# Substitutions in a minibinder against very short patch repair endonuclease

A tryptophan set in a loop marked the site examined on very short patch repair endonuclease, a bacterial DNA repair enzyme. The binder was a helical miniprotein of 66 residues. No design was made or assayed; all structures and binding effects were computed.

Target sequence: MTFSRTSAIMRANRAKDTGPEIALRRALHARGLRFRLNVRNLPGSPDLVFPRHHCVIFVHGCYWHHHKGCKRATIPETNRSFWISKFEANRVRDERTISDLRFIGWRVGVVWECSLKSDIVDDVALFIRSGAKPTREWPAKKLITYSTVRDDRDEI

Starting binder: MHYEEVKRRADEMIRLFKEGKATKKEARAFARSLLDEIVDIGDETGDEELFQAMFALFLELMKAIN

The predicted pose of the binder on its target:
Amino acid sequence: MTFSRTSAIMRANRAKDTGPEIALRRALHARGLRFRLNVRNLPGSPDLVFPRHHCVIFVHGCYWHHHKGCKRATIPETNRSFWISKFEANRVRDERTISDLRFIGWRVGVVWECSLKSDIVDDVALFIRSGAKPTREWPAKKLITYSTVRDDRDEI
Amino acid sequence: MHYEEVKRRADEMIRLFKEGKATKKEARAFARSLLDEIVDIGDETGDEELFQAMFALFLELMKAIN
């Protein structure tokens, strides 16, 4: 007879995870979405892996990943240059990770910790199930196209 | 057995792709199907190390066809 593997997995995840990630996992699981944790060899070791949907979800702490424009993305005063370099390295690694996953065919969702106070779970579930978009971010990182200044070669 | 079967099928697709006998679109469709089978095997066996080994074969396939 085996012990409940679900209980052991939940305990291990509590040891590694913050409350925001756990809350998202529970909400997605309640909607019938199956995921795997601790998938090795996948770039960036995504927090949630949905192999049947070819989709991964990262849950980013706004402090550690230095969420641009977020109140939680502060920089410690002590050893400030170290932390600036650390956060920049994290940002570069995050960008490369997404590019690597996209290269091998995965759709990538990024859920910022601050977005979990909003009612986003259905939208995240739709992203996972639909397959329509290659990437999504919550809250939306809307880069209004700076190039509304047209390159006037567009007469072509 | 599972590992060797997955490896044989992945290697065959790589060969067909390199020989021009499969298009990139066809190879990507095969890779999606192979990943679904890998997930099924992992779920049915509960063998985490087997899943990880087969998943590495899938990643090799994706690198070869992209």

Each variant carried one substitution in the binder and was compared with the parent, the best design up to that point.

## Glu48 to Thr

Set against the parent, the Glu48 to Thr variant was predicted to bind less well. Neither design could be placed reliably on the target, so contacts offered no explanation. Glu48 was kept.

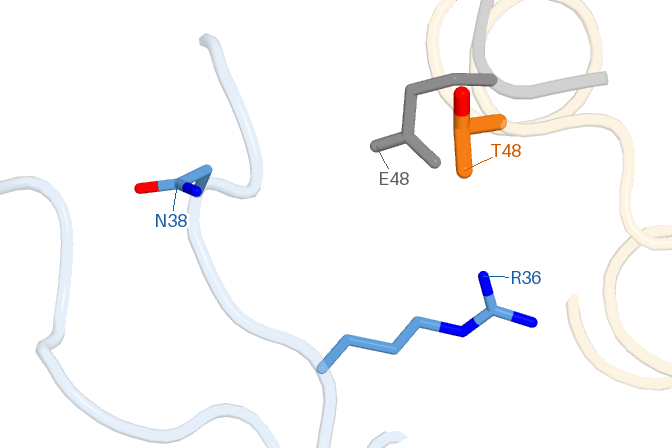
Glu48 to Thr near target Arg36 and Asn38, with the old side chain gray, the new one orange and target residues blue. In every panel, a dashed line is a polar contact in that particular model; the text counts only contacts that most of the models share.

## Arg32 to Trp

When Arg32 to Trp was introduced, predicted binding improved greatly. The parent had lacked a dependable binding mode, whereas Trp32, on binder helix 2, lay against target His54, Gly105 and Trp106. A broad aromatic ring probably suited this patch better than a flexible, positively charged side chain. This variant became the parent.

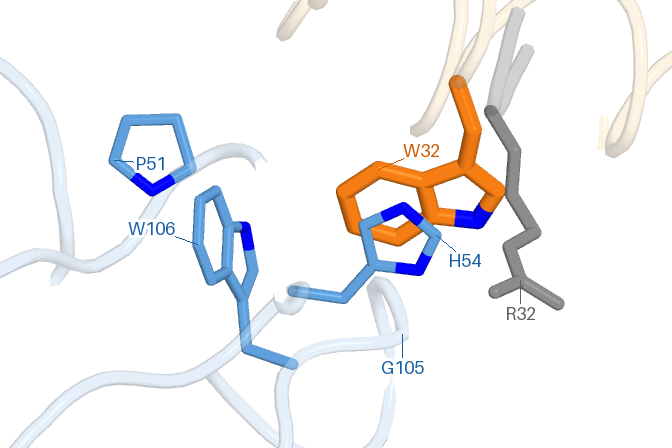
Arg32 to Trp, with target Pro51, His54, Gly105 and Trp106.

## Leu35 to Ile

Leu35 to Ile rendered the binder less potent in the prediction and was dropped. On helix 2, leucine had rested against target Pro51 and Trp106, but isoleucine only grazed Pro51 and His54. Branching nearer the backbone apparently spoiled the fit, despite equal size.

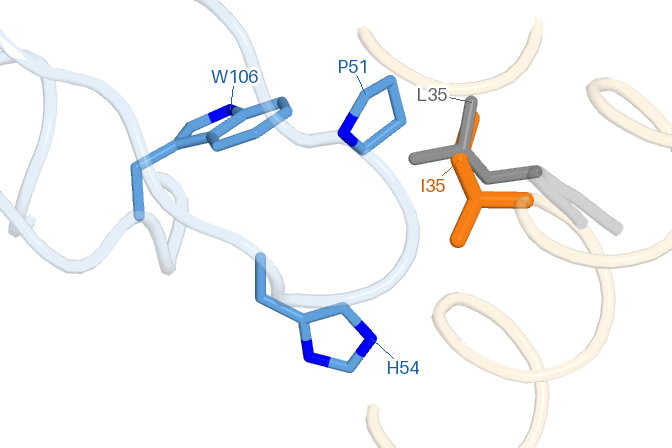
Leu35 to Ile, with target Pro51, His54 and Trp106.

## Leu35 to Trp

The Leu35 to Trp variant's modelled engagement with the target faded sharply. Leucine had fitted against target Pro51 and Trp106, while the variant had no reliable placement at all. The indole may have been too bulky for the space, and Leu35 stayed.

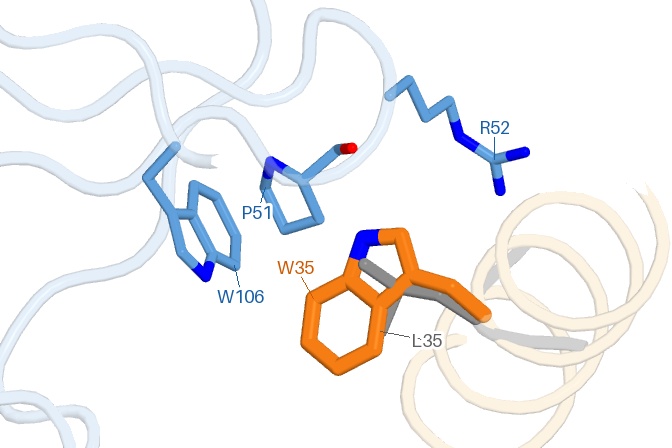
Leu35 to Trp laid onto the parent's pose, with target Pro51, Arg52 and Trp106.

## Lys63 to Tyr

Under Lys63 to Tyr, computed affinity rose substantially. Lysine, on helix 3, had only brushed target Ile104, whereas tyrosine packed against it. The flat ring plausibly covered this nonpolar side chain better. The substitution joined Trp32 in the parent.

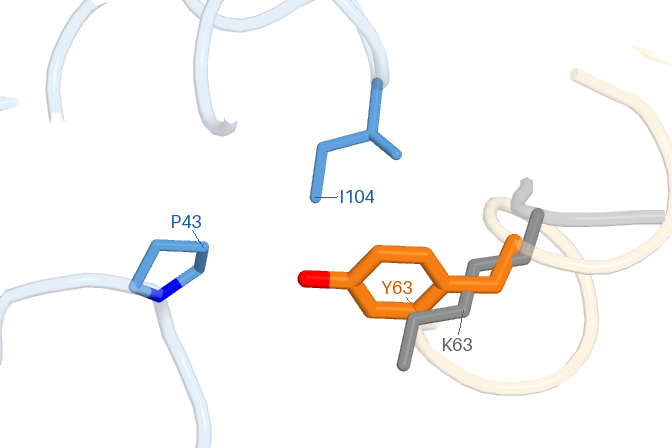
Lys63 to Tyr, with target Pro43 and Ile104.

## Lys18 to Arg

Compared with the parent, the Lys18 to Arg variant was about equal in predicted binding. Neither side chain at this helix 1 position made lasting contact with the target, and the charge was unchanged. The substitution was not adopted.

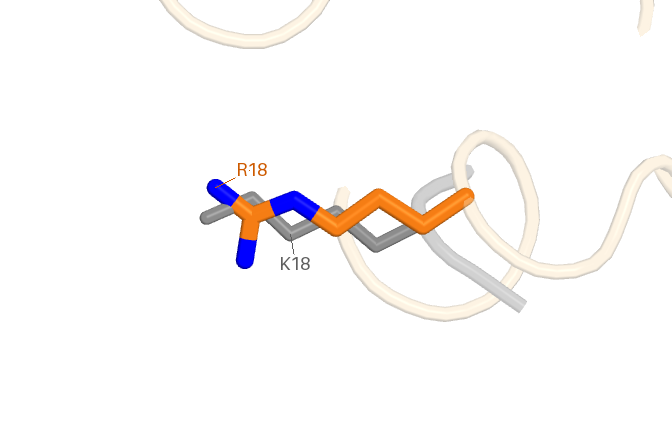
Lys18 to Arg, with no target residue close enough to draw.

## Phe55 to Ile

With Phe55 to Ile introduced, modelled binding weakened. Phenylalanine on helix 3 had spanned target Val39, Leu42 and Trp106, but isoleucine reached only Val39. The smaller side chain seemed unable to fill this hydrophobic patch, and Phe55 was retained.

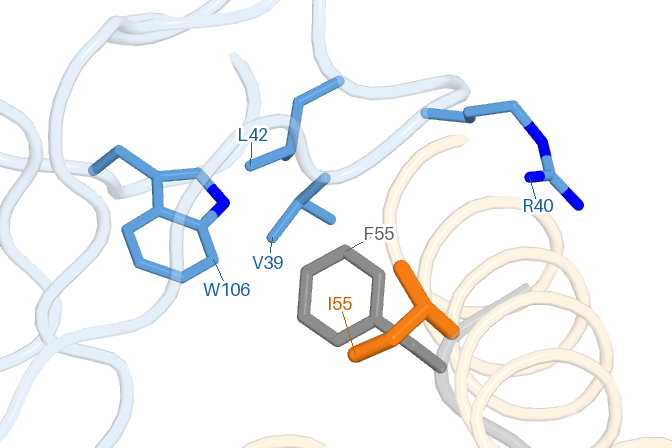
Phe55 to Ile, with target Val39, Arg40, Leu42 and Trp106.

## Asp43 to Glu

Asp43 to Glu left the binder's expected potency about the same. Aspartate on helix 2 had formed salt bridges with target Arg36 and Arg52, while glutamate paired with Arg52 alone. Preserving the negative charge may have been sufficient here. The parent kept Asp43.

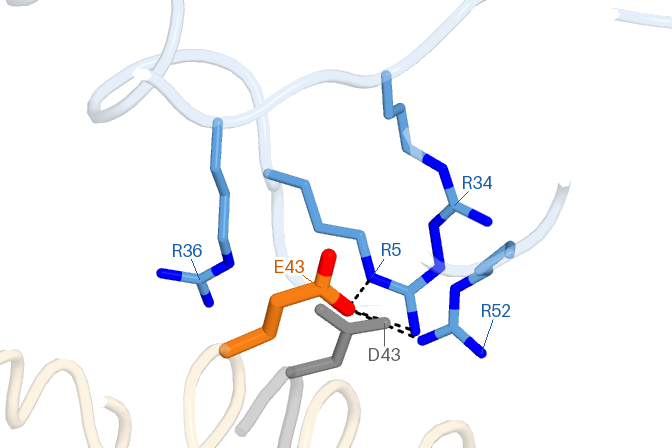
Asp43 to Glu, with target Arg5, Arg34, Arg36 and Arg52.

## Asn66 to Val

The Asn66 to Val variant's predicted engagement remained steady. At the binder's C-terminus, asparagine had leaned on target Phe103, and valine also reached Ile104. The added nonpolar contact brought no evident gain, and the substitution was not carried forward.

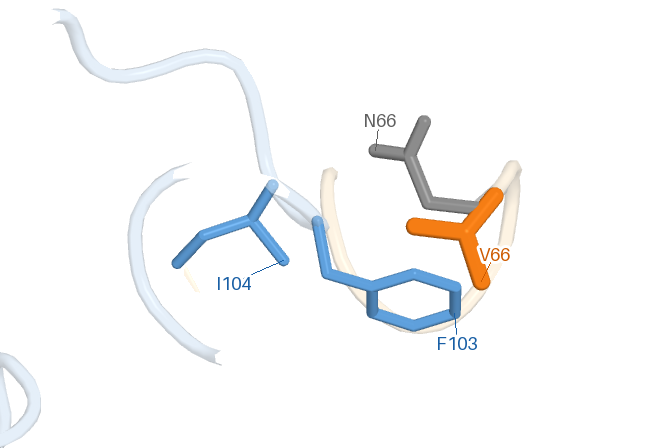
Asn66 to Val, with target Phe103 and Ile104.

## Asp40 to Glu

Under Asp40 to Glu, predicted affinity went down. Aspartate on helix 2 had made a salt bridge with target Arg52, which glutamate scarcely contacted. Since charge was conserved, the extra methylene probably displaced the carboxylate from a favorable position. Asp40 stayed.

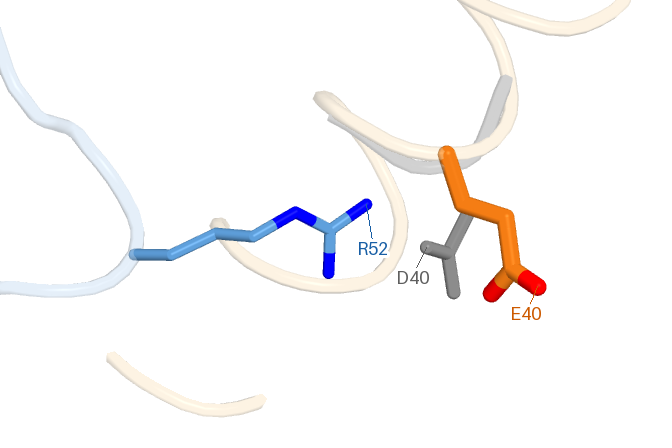
Asp40 to Glu, with target Arg52.

## Phe51 to Val

Against the parent, the Phe51 to Val variant was inferior in computed binding and was set aside. Both residues at this helix 3 position lay against target Arg36, so no lost partner explained the result. An aromatic face may have covered the arginine more fully or offered a cation–π interaction.

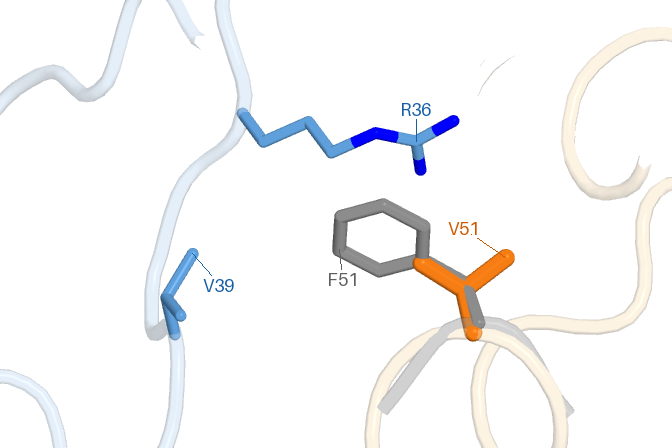
Phe51 to Val, with target Arg36 and Val39.

## Glu49 to Arg

When Glu49 to Arg was introduced, binding was predicted to weaken. Glutamate on helix 3 had formed a salt bridge with target Arg40, whereas arginine found no stable partner. Reversing the charge removed an attraction and possibly added repulsion. Glu49 was kept.

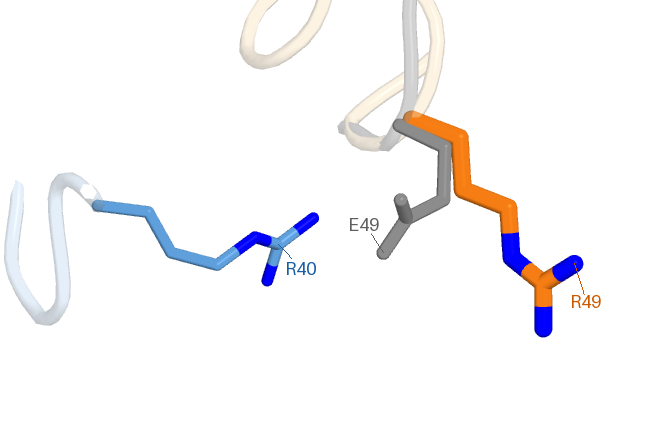
Glu49 to Arg, with target Arg40.

## Gln52 to Met

Gln52 to Met made the binder less potent as modelled. Glutamine on helix 3 had hydrogen-bonded to the backbone of target Asn38 and Arg40 and packed against Arg40. Methionine lay against target Val39 instead. Elsewhere, binder Phe55 gained contact with target Asn41, but binder Glu49 lost its salt bridge to target Arg40. The new packing apparently could not replace the polar interactions, and Gln52 remained.

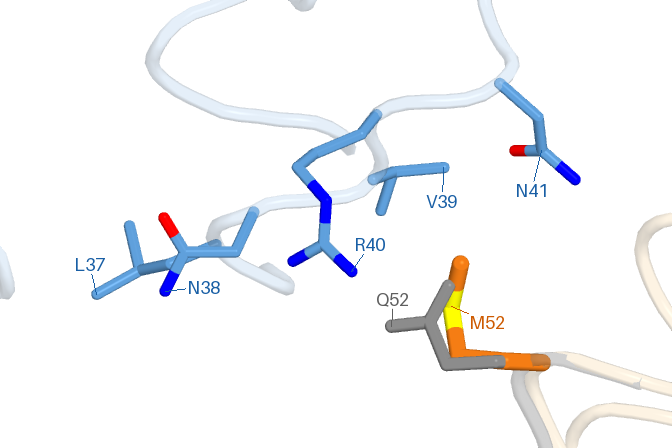
Gln52 to Met, with target Leu37, Asn38, Val39, Arg40 and Asn41.

## Leu59 to Lys

The Leu59 to Lys variant's computed engagement fell steeply. Leucine on helix 3 had sat against target Asn41 and Leu42, and lysine retained only Asn41. Placing a charge beside a hydrophobic patch probably compounded the lost packing. The variant was discarded.

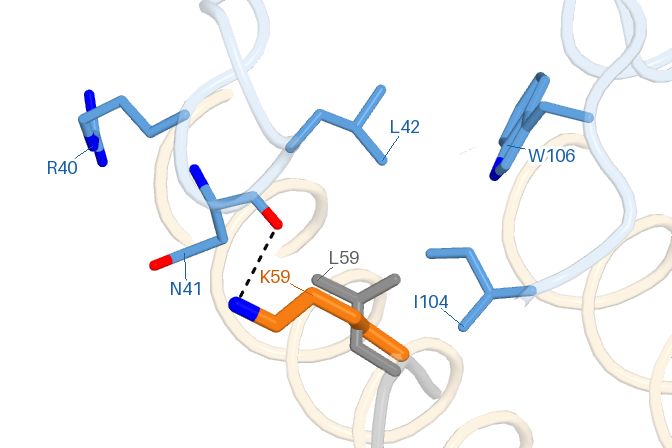
Leu59 to Lys, with target Arg40, Asn41, Leu42, Ile104 and Trp106.

## Leu35 to Gln

Under Leu35 to Gln, expected affinity declined. Glutamine preserved the packing against target Pro51 and added a hydrogen bond to its backbone, but both this position and binder Phe58 lost their packing against target Trp106. Together with the isoleucine and tryptophan variants, this suggested that leucine's particular nonpolar shape mattered. Leu35 was retained.

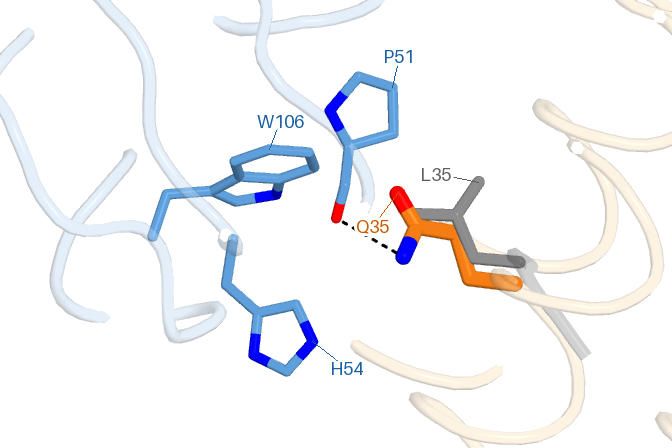
Leu35 to Gln, with target Pro51, His54 and Trp106.

## Gln52 to His

Set beside the parent, the Gln52 to His variant showed poorer predicted binding and was dropped. Histidine only skimmed target Asn38, Val39 and Arg40, without glutamine's hydrogen bonds to the backbone. As with methionine, the result pointed to a need for an amide with glutamine's reach.

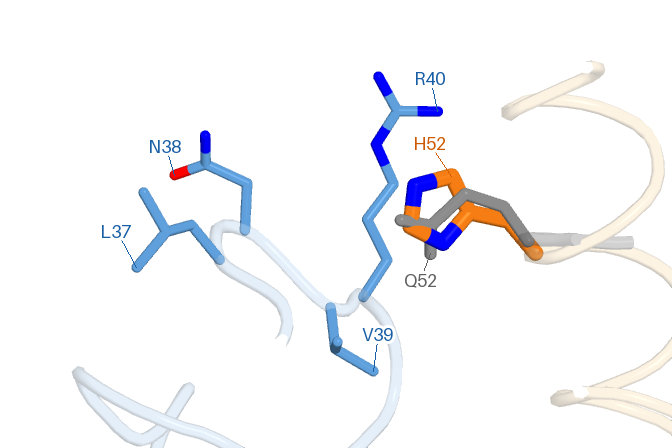
Gln52 to His, with target Leu37, Asn38, Val39 and Arg40.

## Glu48 to Ala

Once Glu48 to Ala was introduced, computed binding weakened. Glutamate on helix 3 had formed a salt bridge with target Arg36, while alanine made no persistent contact. Loss of charge could also account for the earlier threonine result, although no reliable structure supported that case. Glu48 stayed.

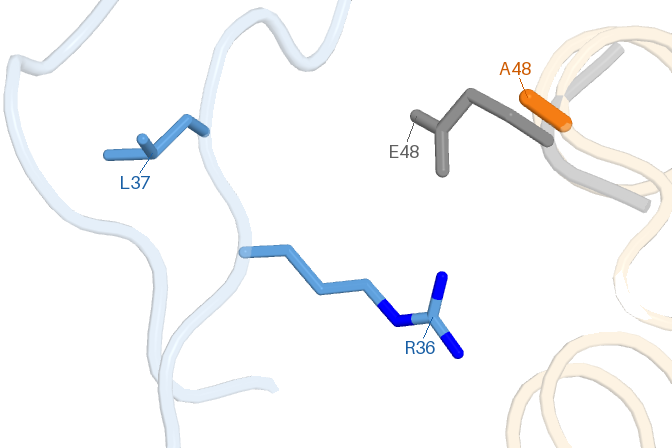
Glu48 to Ala, with target Arg36 and Leu37.

## Lys25 to Glu

Lys25 to Glu rendered the binder more potent in the prediction and was carried forward. Neither residue at this helix 2 position touched the target consistently, so contacts did not explain the gain. Longer-range attraction to the arginine-rich site was one possibility.

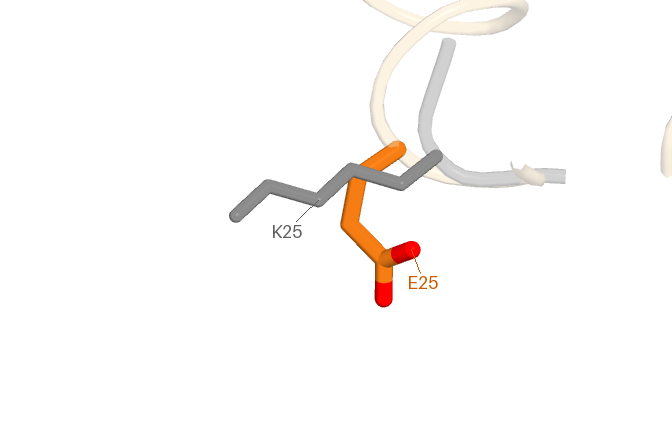
Lys25 to Glu, with no target residue close enough to draw.

## The final design

The best design combined Arg32 to Trp, Lys63 to Tyr and Lys25 to Glu. It was predicted to bind far better than the starting binder, and its interface was modelled with confidence.

Final binder: MHYEEVKRRADEMIRLFKEGKATKEEARAFAWSLLDEIVDIGDETGDEELFQAMFALFLELMYAIN

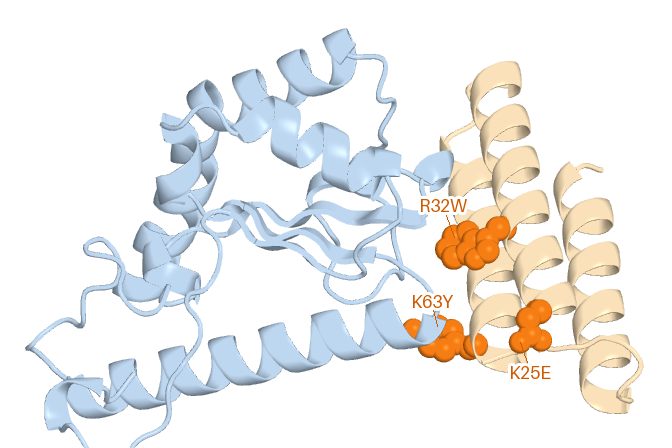
The final complex, with the target pale blue, the binder pale orange and side chains that differ from the start as orange spheres.

## What the predictions favored

The predictions favored a nonpolar face on binder helices 2 and 3, gathered around target Trp106, which binder Trp32, Leu35, Phe55 and Phe58 all contacted. Binder Met62, Tyr63 and Asn66 extended the interface over target Phe103 and Ile104. The large gains came from replacing basic residues with aromatic ones at positions 32 and 63. Phenylalanine was preferred to smaller branched residues at 51 and 55, and leucine to every alternative tried at 35 and 59.

Around this face, the predictions favored acids opposite the target's arginines: binder Asp36 and Asp40 with Arg52, Asp43 and Glu48 with Arg36, and Glu49 with Arg40. Position 43 tolerated either acid, whereas position 40 preferred the shorter aspartate. Position 52 favored glutamine, whose amide reached the backbone of a target loop.

The changes most strongly disfavored were a bulky tryptophan at binder position 35 and a charged lysine at 59. The predictions also argued against removing the negative charge at 48, reversing it at 49, or giving up the hydrogen bonds made by Gln52.